Engineer: The target is "Transposase and inactivated derivatives", from Gammaproteobacteria.

Target sequence: MPIIAPIPRNERRHMHKAVHKTADKNHARRLMAMLMLHRGESLTHVAKTLCAARSSVGRWINWFTLFGAEGLKSLPPGRQRK

Starting minibinder: MKGVDLSKMSEKELDKLLAEARERFMKKFAREAKKMPGKKMSDKALKKRIEEAWERQEPQYRAMHKAAVANPKDKRLSNAFKEIIDNL

Structure prediction before any mutation:
């Protein structure tokens, strides 16, 4: 059983498009994490494959649960000082 | 949630458990939203967003219960349910 609720087909299609279009590498990685979890891949495997801590993937699941794909975007870098 | 066997849980017991889980879900995601980068939502809009998220999750929990009743030897359903609920 997957650890994430099933993602509707129209939303998955939108997420695949966003992976191709986004300039935000973190956004793409987090979208890919959700799509892998939807396919039934384990949390541990997803974290290992994407070079992320399991706790980070857990936070991404929470962001996605609440806000969908939009919640997986990074803040604009121009608004954050170095 | 020690000793919970989802396959032996009545619908009434599930209703009570999910009502409690919903309250924890609402509280958790109110906290998690404050940690998220990005701009504010009104308290009203945020509450509605979290309620909508719960409404999408709840049918999954009821489906897991139904599947566990139909296949009581599948310990993975009870374990997955417990893990999800314990993390709220």
């Amino acid at each position: 059983m997957p650890i994430i609720a099933p993602i509707p087909r129209n939303e998955r299609r939108h997420m695949h498009k966003a992976v191709h279009k986004t300039a935000d590498k973190n956004h793409a990685r987090r979208l890919m994490a959700m799509l892998m979890l939807h396919r039934g891949e384990s949390l541990t495997h997803v974290a290992k494959t994407l070079c992320a801590a399991r706790s980070s993937v857990g936070r991404w699941i929470n962001w996605f649960t609440l806000f969908g794909a939009e919640g997986l975007k990074s803040l604009p870098p121009g608004r954050q000082r170095k | 949630m020690k000793g919970v066997d989802l396959s032996k849980m009545s619908e009434k017991e599930l209703d009570k458990l999910l009502a409690e889980a919903r309250e924890r879900f609402m509280k958790k995601f109110a906290r998690e939203a404050k940690k998220m980068p990005g701009k504010k939502m009104s308290d009203k809009a945020l509450k509605k967003r979290i309620e909508e998220a719960w409404e999408r999750q709840e049918p999954q929990y009821r489906a897991m219960h139904k599947a566990a009743v139909a296949n009581p030897k599948d310990k993975r359903l009870s374990n997955a349910f417990k893990e999800i609920i314990d993390n709220l």

Analyst: All structures and binding outcomes here are computed predictions, and none has been measured.

Engineer: What happens with Glu32Gln, in the binder's first helix?

Analyst: Predicted binding is about the same, so the starting design stays. Glu32 only grazes the target's Asn62, whereas the glutamine amide forms a hydrogen bond with it. Elsewhere, binder Lys39 gains contact with target Phe67, but binder Arg49 loses its hydrogen bond to the backbone of target Leu66. The gains and the loss may cancel.

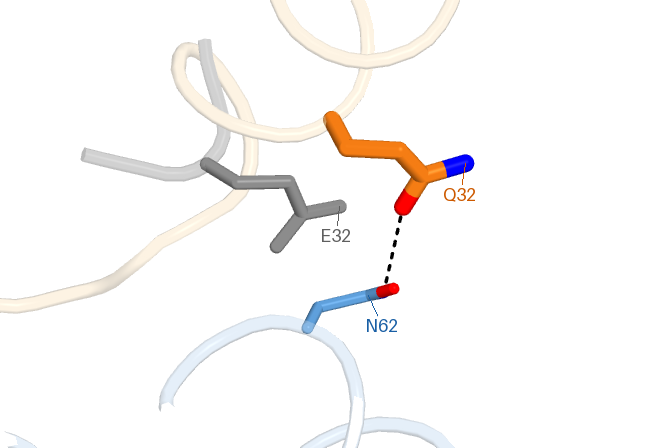
Glu32Gln beside target Asn62, with the old side chain gray, the new one orange and the target residue blue. Throughout, dashed lines are the polar contacts of just the one model drawn; the discussion ignores those that don't recur across predictions.

Engineer: What about Arg49Asp, Gln57Ile and Met64His together, all in the second helix?

Analyst: That design is far less likely to bind, by the model, and is dropped. Originally, Arg49 lies against the target's Leu66 and Phe67, Gln57 meets target Ala5, and Met64 has no consistent partner. The variant cannot be placed reliably on the target, so its contacts are unknown. A short aspartate probably cannot cover the surface that arginine does, but this round cannot separate the three edits.

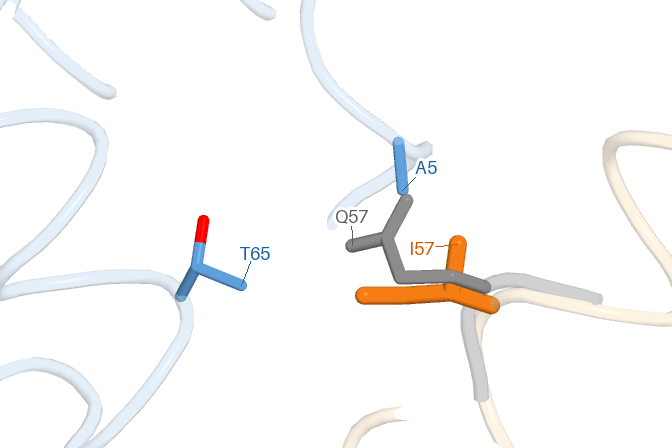
Gln57Ile near target Ala5 and Thr65, with the variant laid onto the earlier design's pose.

Engineer: And Met36Pro, in the loop between the first two helices?

Analyst: It is expected to hurt, so methionine stays. Its flexible, nonpolar side chain rests against the target's Asn62, Trp63 and Leu66, while proline makes no lasting contact. Proline likely lacks the reach, and its ring may also restrict the loop's shape.

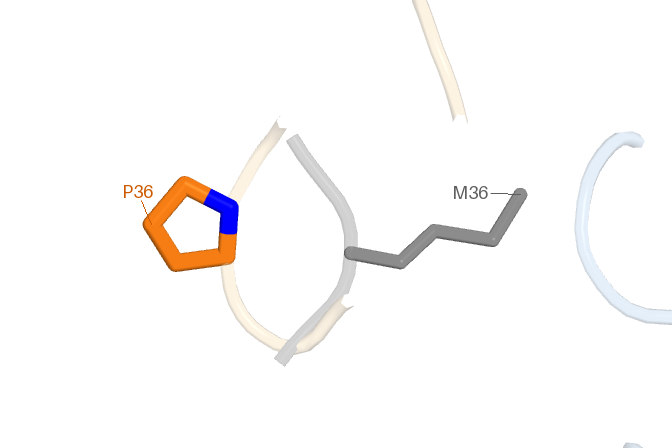
Met36Pro, with the old binder laid onto the new pose and no target residue close enough to draw.

Engineer: Suppose we combine Phe25Leu in the first helix, Met36Lys in the loop and Met64Trp in the second helix.

Analyst: Predicted binding is much weaker, and none of them is kept. The starting design has Phe25 against target Thr65 and Met36 on the patch around target Trp63, but the variant has no dependable bound arrangement to compare. It shrinks one contact residue, puts a charge on another and adds bulk at position 64. Any of these could contribute.

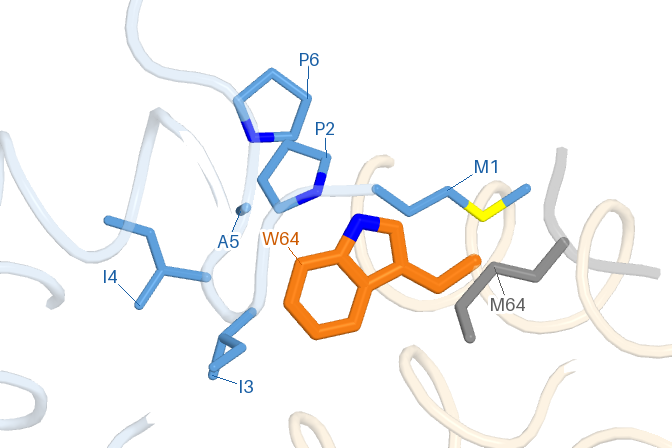
Met64Trp with the target's Met1 through Pro6.

Engineer: How does Arg49Trp fare alone, in the second helix?

Analyst: By the model, it is less likely to bind, so Arg49 remains. Tryptophan preserves the hydrogen bond to the backbone of target Leu66 and the contact with target Phe67, but no longer nestles against Leu66. Arginine's flexible carbon chain may fit along both hydrophobic residues better than a rigid ring does.

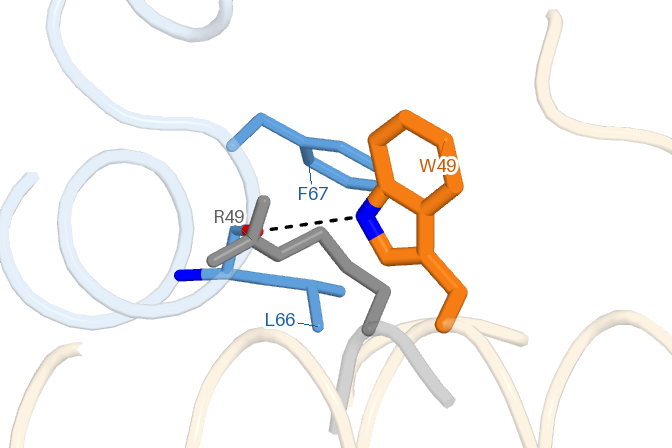
Arg49Trp beside target Leu66 and Phe67.

Engineer: What does Phe25Tyr do in the first helix?

Analyst: It weakens predicted binding and is set aside. Phenylalanine sits against target Thr65, which tyrosine hardly reaches. The binder also shifts, and its Met36 loses contact with target Leu66. Tyrosine adds only a hydroxyl, so this spot may have little room for an extra polar group.

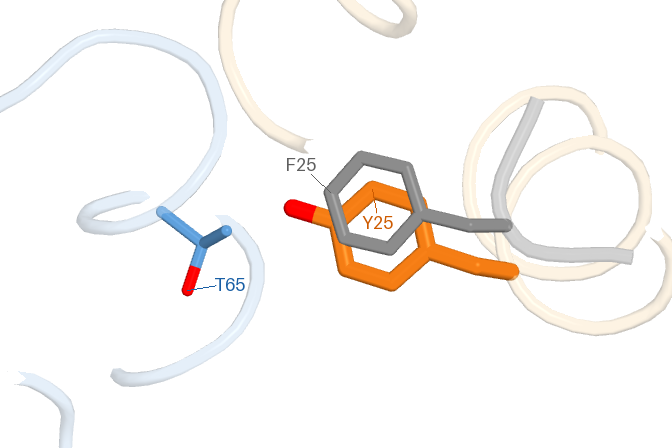
Phe25Tyr beside target Thr65.

Engineer: How about Ala53Gln, in the second helix?

Analyst: This edit is expected to hurt, and alanine stays. Ala53 just brushes the target's Thr65, while glutamine presses against both Thr65 and Leu66. The added contact doesn't explain the result, though confining a polar amide without a hydrogen-bond partner could be costly.

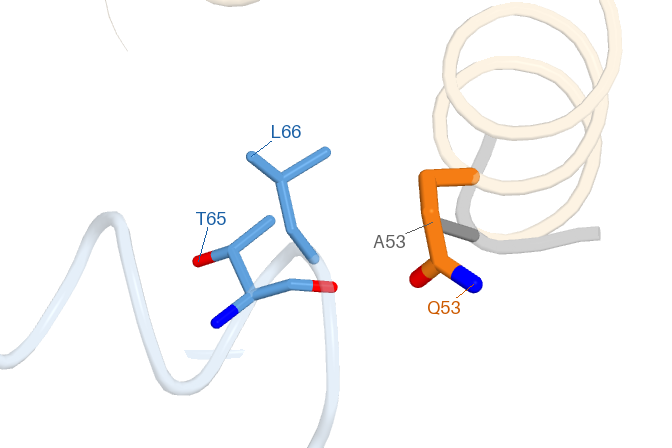
Ala53Gln with target Thr65 and Leu66.

Engineer: And Ala33Gly, in the first helix?

Analyst: Predicted binding is stronger, making this the best design so far. Alanine and glycine both only skim target Leu66, but the binder's Lys39 now lies against target Phe67. Removing the methyl group may let the neighbouring loop settle differently, which would make the benefit indirect.

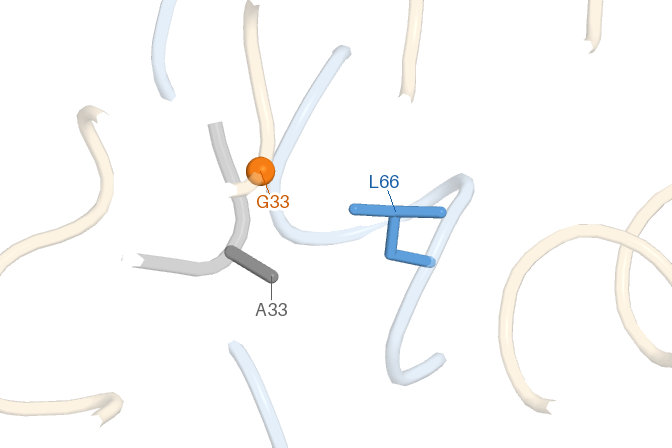
Ala33Gly beside target Leu66.

Engineer: From that design, what happens with Phe29Leu and Gly33Phe in the first helix, plus Ala80Tyr in the third?

Analyst: The model makes binding far less likely, so all three are discarded. Leu29 retains the target's Asn62 and Leu66 but loses Thr65, and Phe33 reaches target Phe67. Tyr80 gives up alanine's contact with target Pro2 for glancing ones with target Met1, Ile3 and Gly40. The binder shifts: its Met36 and Lys39 leave Phe67, and its Asn79 leaves Met1. The new ring at 33 may displace the loop, though no edit is isolated here.

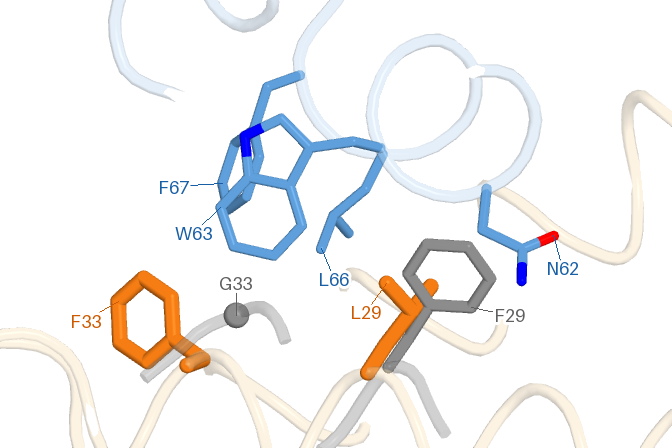
Phe29Leu and Gly33Phe near target Asn62, Trp63, Leu66 and Phe67, with the old binder laid onto the new pose.

Engineer: What about Gln60His in the second helix, with Leu77Pro and Asn87Asp in the third?

Analyst: Together they are expected to help, and they join Gly33 in the best design so far. Gln60 touches the target's Pro6 and Pro8. His60 instead contacts its Met1, Pro2, Ala5 and Pro6, and hydrogen-bonds to the backbone of its Pro2 and Ile4. Pro77 meets target Met1, where leucine had no regular partner, and position 87 has no stable contact either way.

As the binder shifts, its Ala53 trades target Leu66 for Thr65 and its Met64 gains Met1, while its Ile50 and Gln57 lose Leu66 and Ala5 respectively. The target's N-terminal loop offers both nonpolar side chains and free backbone groups, which plausibly suits a ring that can hydrogen-bond. Still, this round supports only the combination.

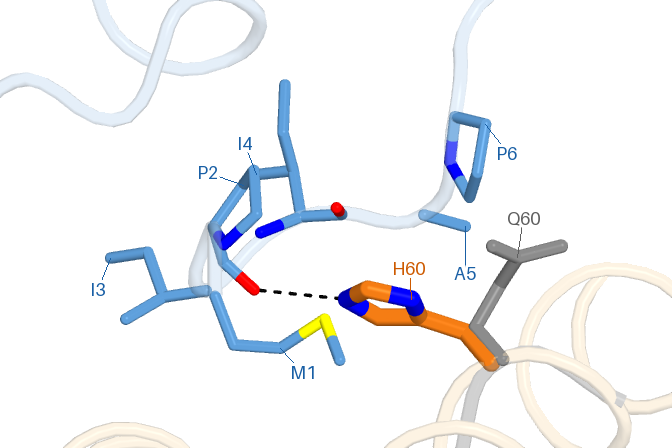
Gln60His with target Met1 through Pro6, the old binder laid onto the new pose.

Engineer: What comes of Ala30Glu, in the first helix?

Analyst: Predicted binding is essentially unchanged, and the edit isn't carried forward. Neither residue engages the target consistently, so the added charge probably sits outside the interface.

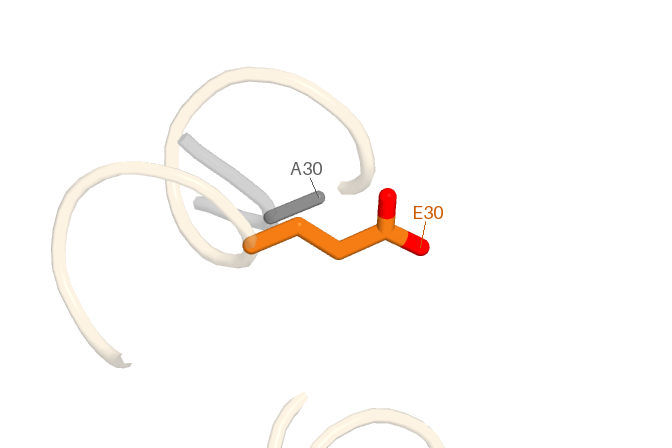
Ala30Glu, with no target residue near enough to draw.

Engineer: And its neighbour, Phe29His?

Analyst: That is expected to hurt a great deal, so Phe29 stays. Phenylalanine spans the target's Asn62, Thr65 and Leu66, and histidine loses Thr65. Binder His60 also loses target Pro6. New contacts from binder Met36, Ile50 and Met64, to target Gly71, Leu66 and Ile3 respectively, don't make up for it. Leucine at 29 also missed Thr65, suggesting that this stretch of helix needs a large, nonpolar ring to cover it.

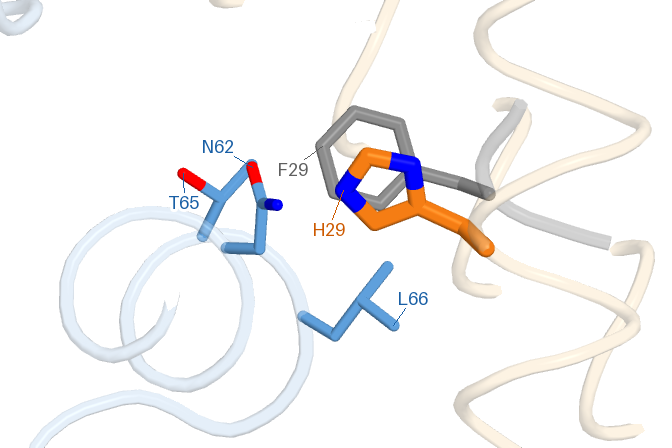
Phe29His with target Asn62, Thr65 and Leu66.

Engineer: How does Tyr61Leu do, in the second helix?

Analyst: It is more likely to bind, by the model, and becomes the best design so far. Neither side chain has a persistent target contact, and the only contact change is that binder His60 loses target Met1. The contacts don't explain the gain; leucine might improve packing within the binder.

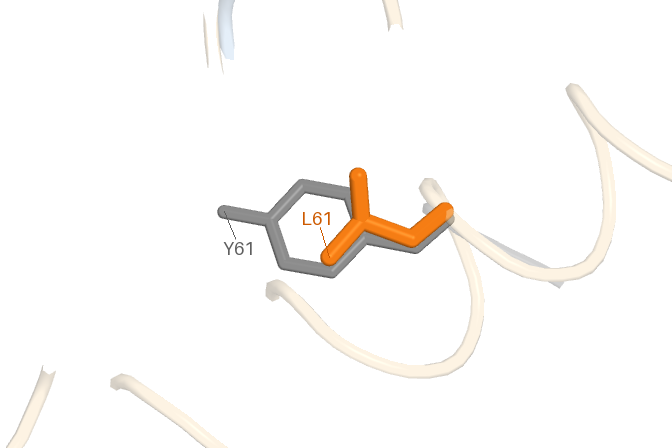
Tyr61Leu, with no target residue within drawing range.

Engineer: With Leu61 in place, what about Glu83Asn in the third helix?

Analyst: Predicted binding is weaker, so glutamate is retained. Glu83 leans on target Ile3, which the shorter asparagine scarcely touches. Even a charged side chain can offer its carbon stem to a hydrophobic neighbour, so lost reach is a plausible cause, although the charge changes too.

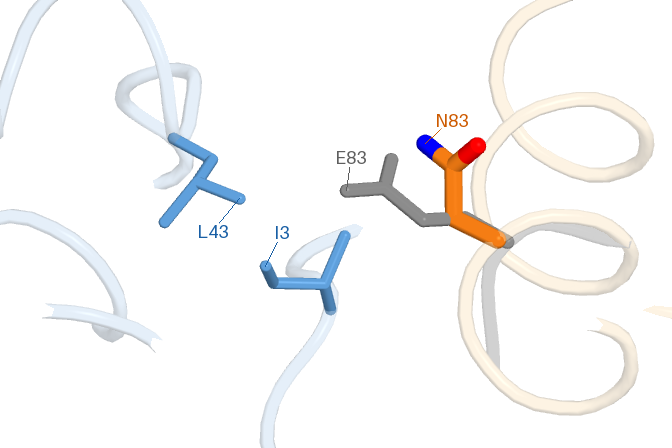
Glu83Asn near target Ile3 and Leu43.

Engineer: What happens with Glu32Thr, in the first helix?

Analyst: The design is about as likely to bind as before, by the model, and Glu32 stays. Threonine rests on target Leu66, where glutamate only brushes that residue and target Asn62. As with glutamine earlier, a closer contact from this position seems to bring no net benefit.

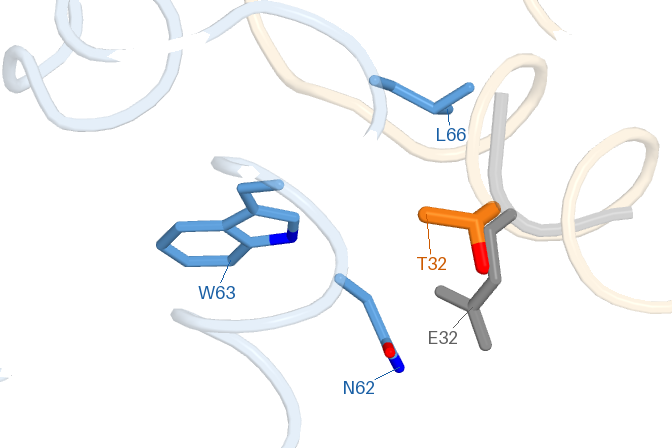
Glu32Thr with target Asn62, Trp63 and Leu66.

Engineer: And His60Gln, restoring the original residue in the second helix?

Analyst: The reversal is expected to hurt, so histidine is kept. Glutamine still hydrogen-bonds to the backbone of the target's Pro2 and Ile4, and adds a bond to that of Ala5, but loses histidine's packing against Pro2, Ala5 and Pro6. Binder Glu83 gains contact with target Leu43 and a salt bridge to target Arg54, without offsetting the loss. This round isolates position 60 and suggests that the ring's fit matters beyond its hydrogen bonds.

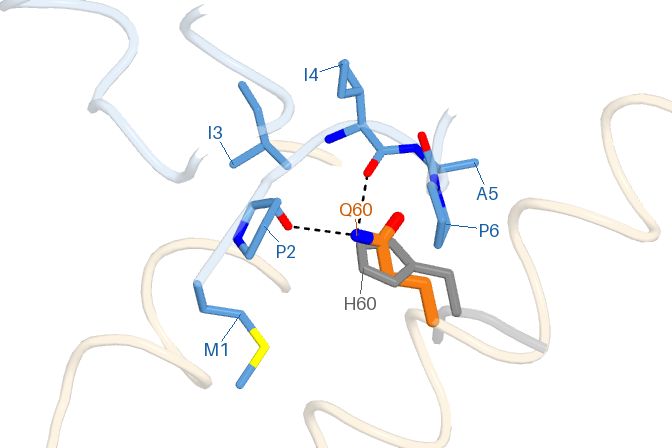
His60Gln alongside target Met1 through Pro6.

Engineer: What does Arg49Glu do, in the same helix?

Analyst: It weakens predicted binding and isn't adopted. Glutamate still touches target Phe67 but loses both the packing and the backbone hydrogen bond at target Leu66. Binder Ile50 picks up Leu66, and binder His60 gains target Ile4. A charged glutamate cannot donate a hydrogen bond to a backbone carbonyl. However, tryptophan kept the bond and also fell short, so the shared problem may be this side chain's lost packing against Leu66.

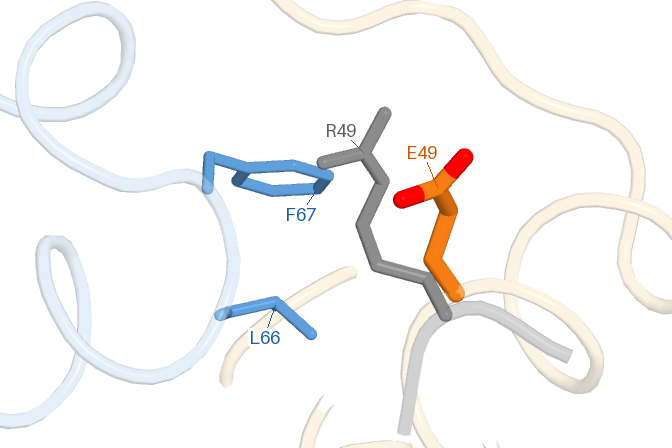
Arg49Glu beside target Leu66 and Phe67.

Engineer: Which design is best overall?

Analyst: The one carrying Ala33Gly, Gln60His, Tyr61Leu, Leu77Pro and Asn87Asp. Its predicted binding is much stronger than the starting design's, and its interface is modelled with confidence.

Final sequence: MKGVDLSKMSEKELDKLLAEARERFMKKFAREGKKMPGKKMSDKALKKRIEEAWERQEPHLRAMHKAAVANPKDKRPSNAFKEIIDDL

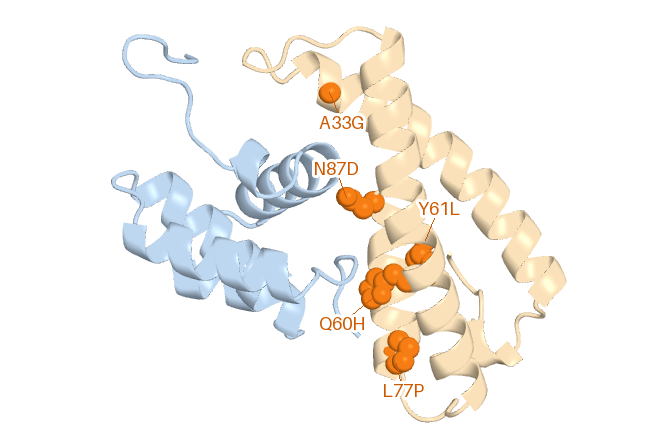
The whole final complex, with the target pale blue, the binder pale orange and the side chains that differ from the start as orange spheres.

Engineer: So what does this target want from a binder?

Analyst: The predictions favor covering two surfaces. On the target's helical patch from Asn62 to Phe67, they favor nonpolar rings at binder positions 25 and especially 29, a flexible methionine at 36, and an arginine at 49 that both packs and bonds to the backbone. The binder's Lys39 and Met41 also flank target Phe67, and its Arg56 hydrogen-bonds to the backbone of target Thr65, though none of these three is tested by an edit.

On the target's N-terminal loop, they favor histidine at binder position 60, combining ring packing with backbone hydrogen bonds, and glutamate at 83, long enough to reach target Ile3. Binder Ile84 also meets Ile3, while binder Met64, Pro77 and Ala80 gather around target Met1, with their individual contributions unresolved.

Around these anchors, the model prefers glycine at binder position 33, alanine at 53 and leucine at 61, and is indifferent to the edits tried at 30 and 32. It argues against more polar rings at 25 or 29, proline at 36, and tryptophan or glutamate at 49. Extra contacts alone are a poor guide, since several variants gain them and are still predicted to bind more weakly.